Nanobody mutations against a PemK/MazF family toxin

The target was a type II toxin-antitoxin system PemK/MazF family toxin from a Gemmatimonadota bacterium.

Target sequence, possibly one domain of the protein: MRQFDDDRGDPWVASVAEEDGGDYKGRFYLVLEGGGANRGHPAVALTDVRWNSLKTARRTLGTMSGVELRRRLRSALGRSRAP

Starting nanobody (VHH), numbered sequentially along the chain: QVQLVESGGGLVQAGDSLRLSCAASGRTSSILYIAWFRQAPGKEREFVAAISWRLGITYYADSVRGRFTISKDNAKNTVNLRMNSLKSEDTAIYYCAALVYNDGPISFDPSNFNYWGQGTQVTVSS

Co-folded model of the target and the binder:
Amino acid sequence: MRQFDDDRGDPWVASVAEEDGGDYKGRFYLVLEGGGANRGHPAVALTDVRWNSLKTARRTLGTMSGVELRRRLRSALGRSRAP
Amino acid sequence: QVQLVESGGGLVQAGDSLRLSCAASGRTSSILYIAWFRQAPGKEREFVAAISWRLGITYYADSVRGRFTISKDNAKNTVNLRMNSLKSEDTAIYYCAALVYNDGPISFDPSNFNYWGQGTQVTVSS
């Protein structure tokens, strides 16, 4: 798991889930879940970020930047603001 | 491929407490949420409580907030619903359900839950 703050300074946690279905490579994907003021928001599945194993996913997630995680969160909430 | 088995239902008196359990097995790494729903005779299935599988963040319907507590035992892949101060209005079949991602919106509507237990009856007598 990896904690980061959104643009408002409220906490989110990034974690890894496995797709339902068969055993195939790339079935592990990034999930974001809100905490604090965001705990009413359902999980955000980022299925364009994938890994071949849970071990690799957890290692790689630990090195992702907060800037990248915030950008992906904004895009996934369905109303990304034009810069 | 998630299997869910509920237990702990029964007949109790108003004001009593009861603990329901939901044991999850199979590909539990695909679960995003476990939720409890209930259905009384002649009514639609309604949301009771949910817990996020990875973080343990809890959600409650207004009708049960402060009386019911949902929790997860990570060692046993078991989600529990402790029901305190039970009322006759809580009489229903209680269902455990699992939400996995399936390209749709993630919400606590029953239609978004992919796996269901068989249900356990809770009856609260006055």
């Amino acid at each position: 798991m990896r904690q980061f703050d959104d643009d408002r300074g409220d906490p989110w946690v990034a974690s890894v889930a496995e797709e339902d279905g068969g055993d195939y490579k790339g079935r592990f994907y990034l999930v974001l879940e809100g905490g604090g003021a965001n705990r009413g928001h359902p999980a955000v599945a980022l299925t364009d970020v994938r890994w071949n194993s849970l071990k690799t996913a957890r290692r790689t997630l630990g090195t992702m930047s907060g800037v990248e995680l915030r950008r992906r969160l904004r895009s996934a909430l369905g109303r990304s603001r034009a810069p | 491929q998630v299997q869910l088995v509920e237990s702990g239902g029964g007949l109790v008196q108003a004001g009593d407490s009861l603990r329901l359990s939901c044991a999850a097995s199979g590909r539990t790494s695909s679960i995003l949420y476990i939720a409890w729903f209930r259905q009384a005779p002649g009514k639609e299935r309604e949301f009771v409580a949910a817990i996020s599988w990875r973080l343990g963040i809890t959600y409650y319907a207004d009708s049960v907030r402060g009386r019911f507590t949902i929790s997860k035992d990570n060692a046993k892949n078991t989600v529990n619903l402790r029901m305190n101060s039970l009322k006759s209005e809580d009489t229903a079949i209680y269902y455990c359900a699992a939400l996995v991602y399936n390209d749709g919106p993630i919400s606590f509507d029953p239609s978004n839950f992919n796996y269901w237990g068989q249900g356990t009856q809770v009856t609260v007598s006055s």

All structures and binding outcomes described here were predicted by computer rather than measured.

In the first trial, R54L was made in the binder's CDR2, and predicted affinity slipped. Arg54 had hydrogen-bonded to the backbone of the target's Val16 and rested against Ala17. Leucine cannot make that bond, and here it only grazed the target's Ser15, Val16 and Ala17, which probably left the loss uncompensated. Contacts also shifted in CDR3, where the binder's Tyr101 traded the target's Ala45 for Glu19 and its Asp103 reached Thr47. The starting sequence remained the working design.

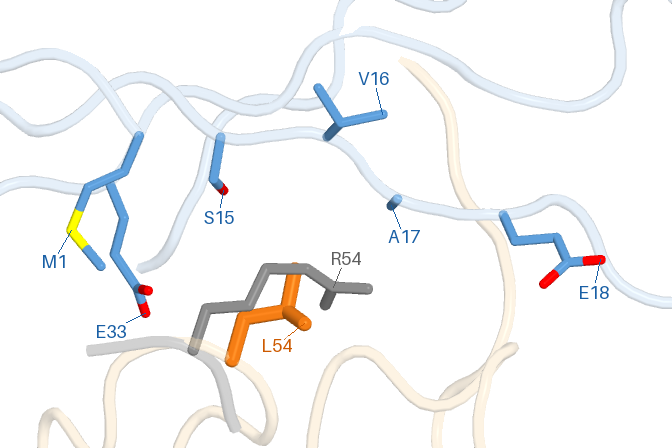
R54L beside the target's Ser15, Val16 and Ala17, with the old side chain in gray, the new one in orange and target residues in blue. Only one of the repeated predictions is pictured each time, with dashes for its possible hydrogen bonds; the discussion ignores those that don't recur across predictions.

The second trial made Y101L in CDR3, and the predicted interaction with the target suffered badly. Tyr101 had lain against the target's Ala45 and Thr47. The leucine variant could not be placed on the target with confidence, so its contacts are unknown, but a branched side chain may be a poor substitute for a broad ring over these small residues.

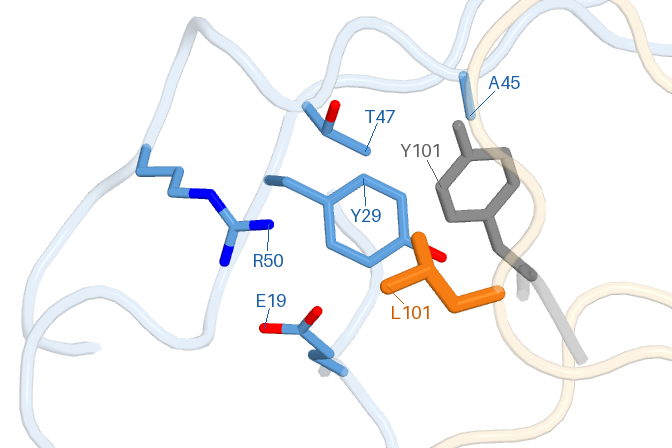
Y101L with the target's Tyr29, Ala45 and Thr47.

After R54H, predicted binding deteriorated sharply, and no reliable binding arrangement emerged. Histidine is shorter and stiffer than arginine. It may have been unable either to reach the backbone of the target's Val16 or to settle against the neighboring strand residues.

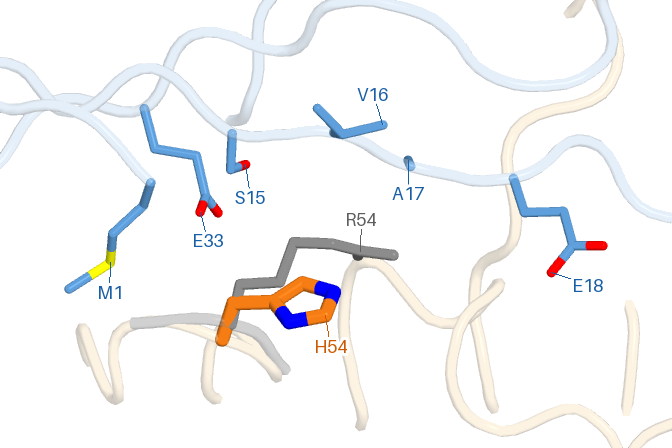
R54H with the target's Ser15, Val16 and Ala17.

With S30Y in CDR1, predicted affinity fell steeply. The small Ser30 had sat against the target's Asp20, in a loop that the binder also touched through Arg27, Val100 and Tyr115. The variant's position on the target was uncertain, though a bulky ring could plausibly have crowded this closely surrounded loop.

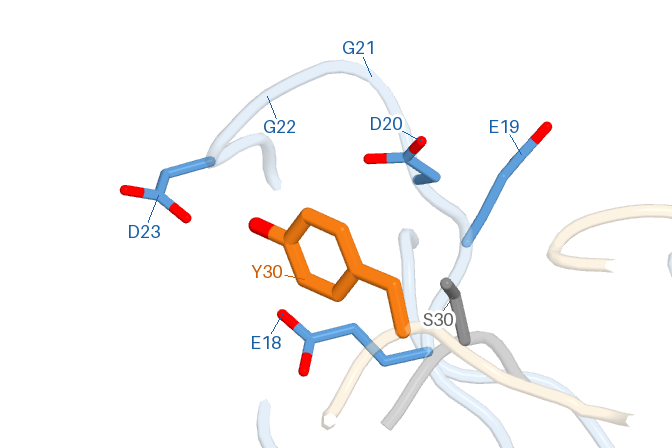
S30Y beside the target's stretch from Glu18 to Asp23.

The modelled interaction suffered with Y115K in CDR3. Tyr115 had both hydrogen-bonded to the target's Asp20 and leaned against it. Lysine offered a complementary charge, yet the variant yielded no dependable structure of the complex. A flexible, charged chain was apparently no replacement for the ring and its hydroxyl.

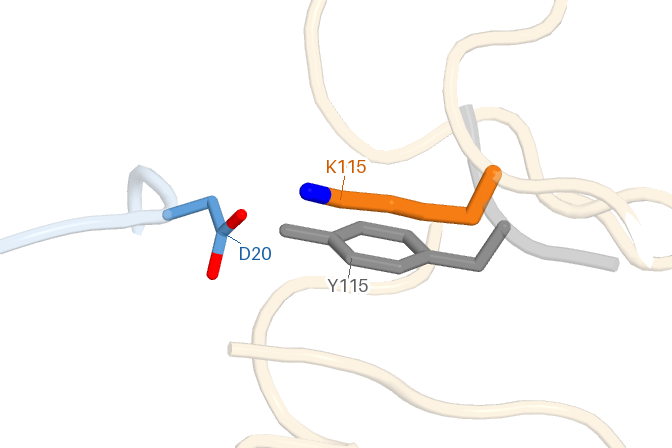
Y115K with the target's Asp20.

Predicted binding deteriorated greatly after L32S in CDR1. Leu32 had made a hydrophobic contact with Val31, on one of the target's strands. Serine is small and polar and would be expected to leave that valine uncovered, although the complex was too uncertain to confirm this.

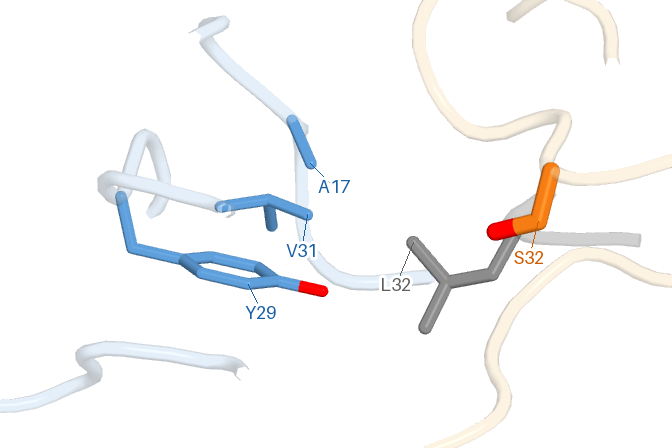
L32S with the target's Ala17, Tyr29 and Val31.

When L55V was made in CDR2, predicted affinity climbed. Leu55 had touched the target's Met1, Val13 and Glu33, and the shorter valine kept the latter two while giving up Met1. The binder's Ile57 came into contact with Glu33, and its Ile106 left Ala43. A more compact hydrophobic residue may have let CDR2 sit more comfortably against the strands. This variant became the working design.

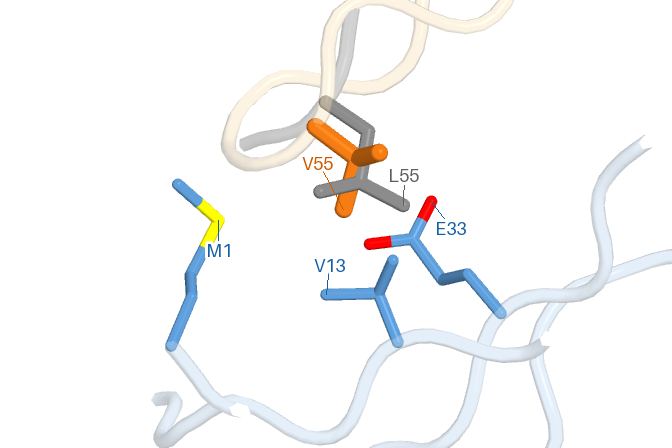
L55V with the target's Met1, Val13 and Glu33.

The predicted interaction suffered heavily with V100N in CDR3. Asparagine still lay against the target's Asp20, as valine had, but gained no hydrogen bond to it. Elsewhere, the binder's Arg27 and Tyr33 lost their bonds to the backbones of the target's Glu19 and Ala43, and Arg54 came away from Ala17. A polar group here seems to have disturbed the wider fit.

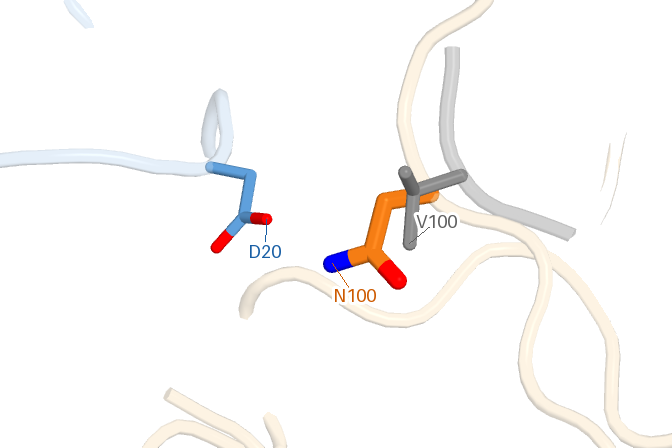
V100N with the target's Asp20.

Binding was predicted to deteriorate after Y115R. Arginine formed a salt bridge with the target's Asp20 in place of tyrosine's hydrogen bond and close packing. Together with the lysine result, this suggested that the ring's fit against Asp20 was worth more than an opposite charge.

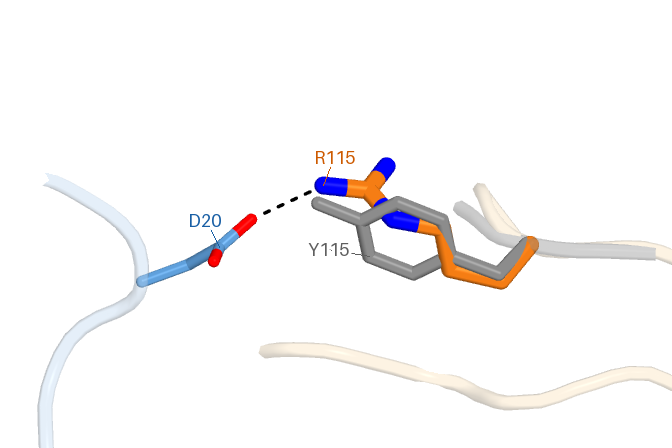
Y115R with the target's Asp20.

With I57K in CDR2, predicted affinity slipped. Ile57 had rested on the target's Glu33. Lysine formed no salt bridge with that glutamate and instead hydrogen-bonded to the backbone of Gly34. The new bond, which would have to compete with water, probably did not repay the lost packing.

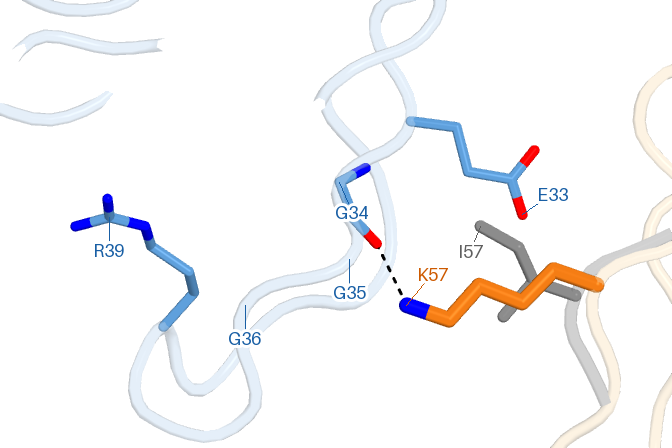
I57K with the target's Glu33, Gly34 and Arg39.

The computed interaction suffered with S29R in CDR1. Ser29 had held the target's Glu18 through both backbone and side-chain hydrogen bonds. Arginine replaced these with packing on Glu18 and salt bridges to Glu18 and Asp23, but came close to the like charge of the target's Arg27. The binder's own Arg27 lost its packing on Glu18 and its bond to the Gly21 backbone, suggesting that the two binder arginines competed for one acidic patch. New contacts from the binder's Tyr33 to Glu33 and Ile106 to Ala43 did not offset this.

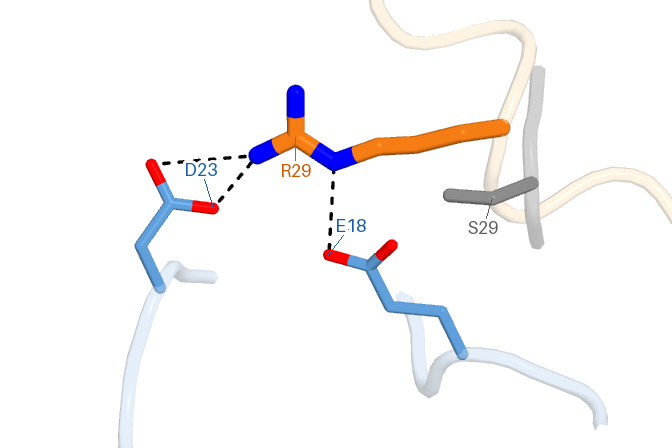
S29R with the target's Glu18 and Asp23.

Predicted binding improved after I57Y. Whereas isoleucine had touched only the target's Glu33, tyrosine extended across Glu33, Gly34, Gly35 and Arg39. Glycines leave the backbone exposed, and a flat ring can lie close against such a surface, which likely explains the gain. The working design now carried L55V and I57Y.

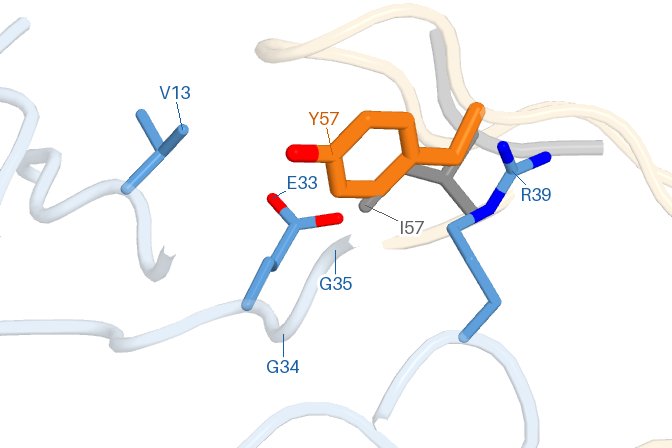
I57Y with the target's Glu33, Gly34, Gly35 and Arg39.

When Y33R was made in CDR1, predicted affinity dropped sharply. Tyr33 had rested on the target's Ala43 and hydrogen-bonded to its backbone. No trustworthy placement was found for the variant. Arginine can donate hydrogen bonds too, but it may have lacked the rigid shape needed to do both jobs.

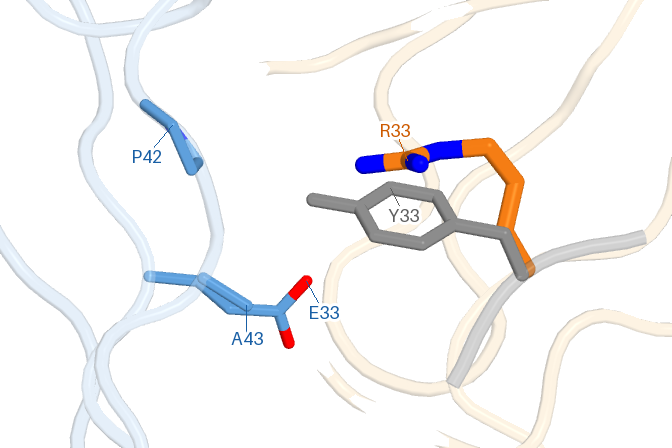
Y33R with the target's Glu33, Pro42 and Ala43.

The modelled interaction suffered severely with V100D. In place of valine's packing, aspartate put a negative charge beside the target's Asp20. The binder lost backbone hydrogen bonds from Ser29 to Glu18 and from Thr58 to Arg39, along with the contact between Arg54 and Ser15, while its Tyr101 reached Glu19 and its Asp103 reached Thr47. Repulsion probably contributed, but the neutral asparagine had also fared badly, pointing to a broader preference for a nonpolar residue.

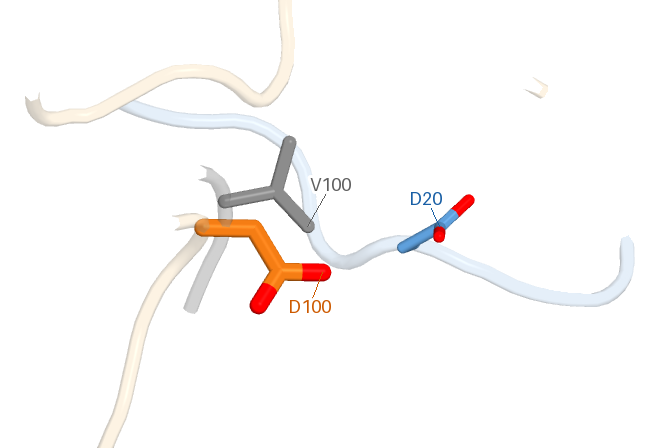
V100D with the target's Asp20.

After R54I, predicted binding deteriorated. In the working design, Arg54 lay along the target's Ser15, Val16 and Ala17 and bonded to the Val16 backbone. Isoleucine touched Met1, Ser15 and Ala17 but lost Val16, and the binder's Tyr59 lost its hydrogen bond to the backbone of the target's Arg39. The new packing was apparently too little to cover these losses.

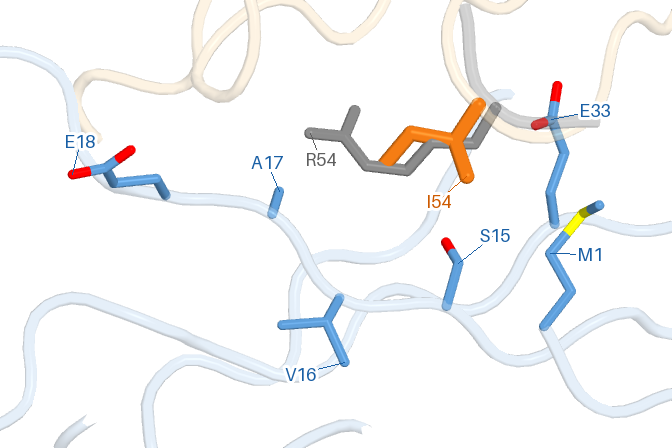
R54I with the target's Met1, Ser15, Val16 and Ala17.

With Y101T, predicted affinity slipped. Threonine made no consistent contact with the target, whereas tyrosine had covered Ala45 and Thr47. As with leucine, the smaller side chain probably lacked the ring's reach, though the contacts do not explain why leucine had cost more.

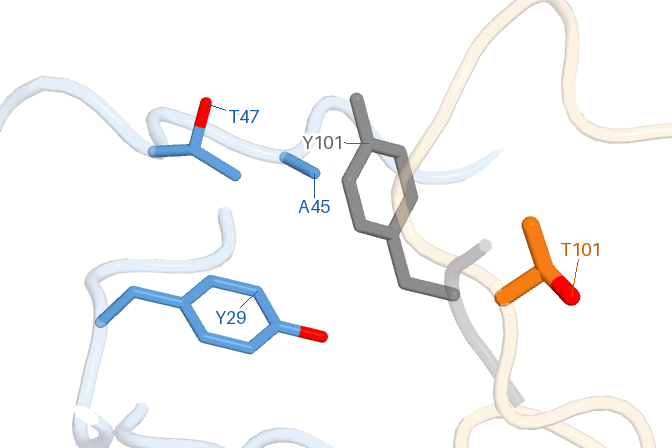
Y101T with the target's Tyr29, Ala45 and Thr47.

R54L was then made in the working design carrying Val55 and Tyr57, and the predicted interaction benefited. Leucine gave up arginine's contacts with the target's Val16 and Ala17, including the hydrogen bond, but this time settled against Ser15 and Val31. The binder's Tyr59 lost its bond to the Arg39 backbone. Neither isoleucine nor the leucine of the first trial had reached Val31, so this hydrophobic contact was a likely source of the gain. The altered neighbors presumably made it possible, although their separate roles were not tested. R54L joined the working design.

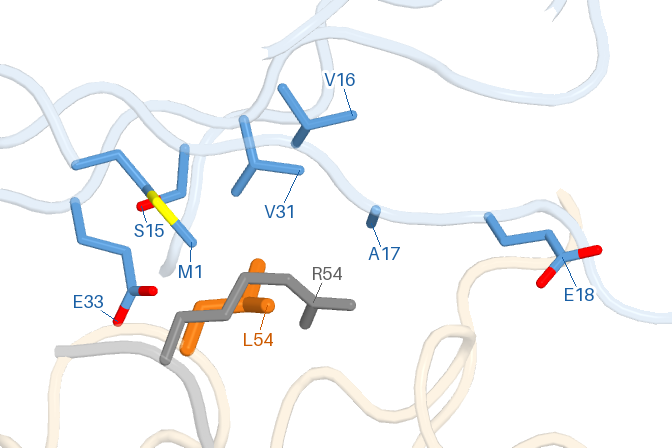
R54L with the target's Ser15, Val16, Ala17 and Val31.

Predicted binding deteriorated markedly after Y33M, and the variant's position on the target could not be resolved. Methionine is hydrophobic but has no hydroxyl to bond to the backbone of the target's Ala43. With arginine also faring poorly, the site appeared to favor tyrosine's combination of ring and hydrogen-bond donor.

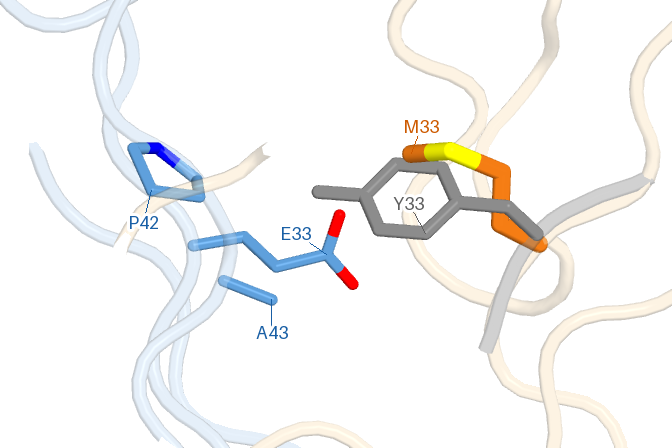
Y33M, laid onto the earlier design's pose, with the target's Glu33, Pro42 and Ala43.

When V55L restored the original residue at position 55, predicted affinity fell steeply. Leucine again touched the target's Met1 as well as Val13 and Glu33, and the binder's Tyr59 regained its bond to the Arg39 backbone, but Tyr57 lost contact with Glu33. As the earlier L55V result had suggested, the shorter valine seemed to help residue 57 lie against that glutamate. The working design kept Val55.

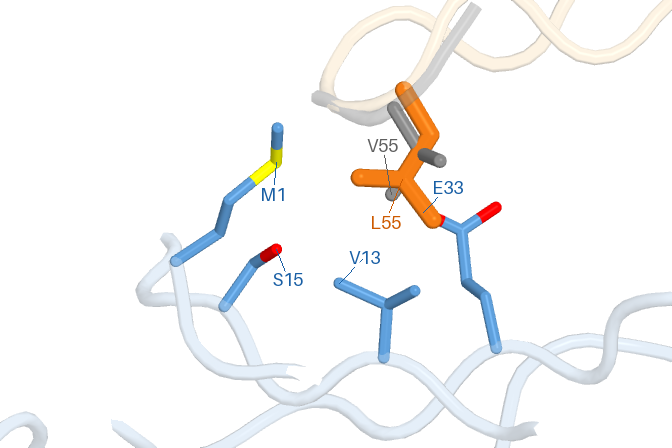
V55L with the target's Met1, Val13 and Glu33.

The best design overall carried R54L, L55V and I57Y, all in CDR2. It was predicted to bind far better than the starting nanobody, and its interface was modelled with confidence.

Final sequence: QVQLVESGGGLVQAGDSLRLSCAASGRTSSILYIAWFRQAPGKEREFVAAISWLVGYTYYADSVRGRFTISKDNAKNTVNLRMNSLKSEDTAIYYCAALVYNDGPISFDPSNFNYWGQGTQVTVSS

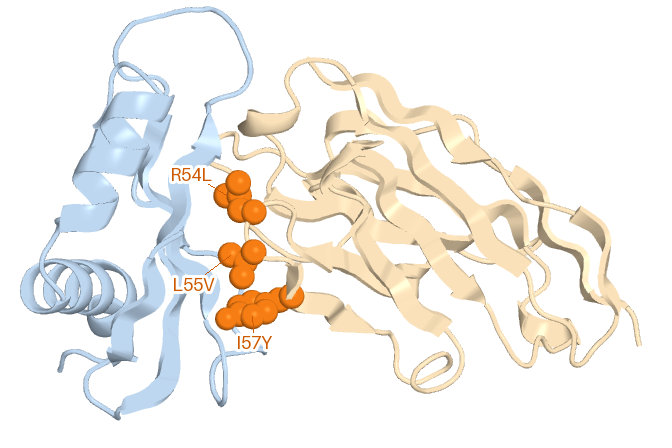
The whole final complex, with the target in pale blue, the binder in pale orange and the side chains that differ from the start as orange spheres.

Along the target's strands, the predictions favored closely fitted hydrophobic residues: the binder's Leu32 and Leu54 on Val31, and a compact Val55 on Val13 and Glu33. Leucine at 54 helped only in the design that already had Val55 and Tyr57. Tyrosines were favored over small residues and exposed backbone, with the binder's Tyr57 spanning Glu33, Gly34, Gly35 and Arg39, Tyr33 bonding to Ala43, and Tyr101 covering Ala45 and Thr47.

Around the target's acidic stretch from Glu18 to Asp23, the predictions favored small serines at binder positions 29 and 30, a nonpolar Val100, and Tyr115 hydrogen-bonded to Asp20. The binder's Arg27, never mutated, already supplied a salt bridge to Glu18 and bonds to the loop's backbone. The predictions argued against adding positive charge at 29, 33, 57 or 115, even where a salt bridge formed. They also disfavored polar or acidic residues at 32 and 100, extra bulk at 30 and 55, histidine or isoleucine at 54, and every replacement tried for tyrosines 33, 101 and 115.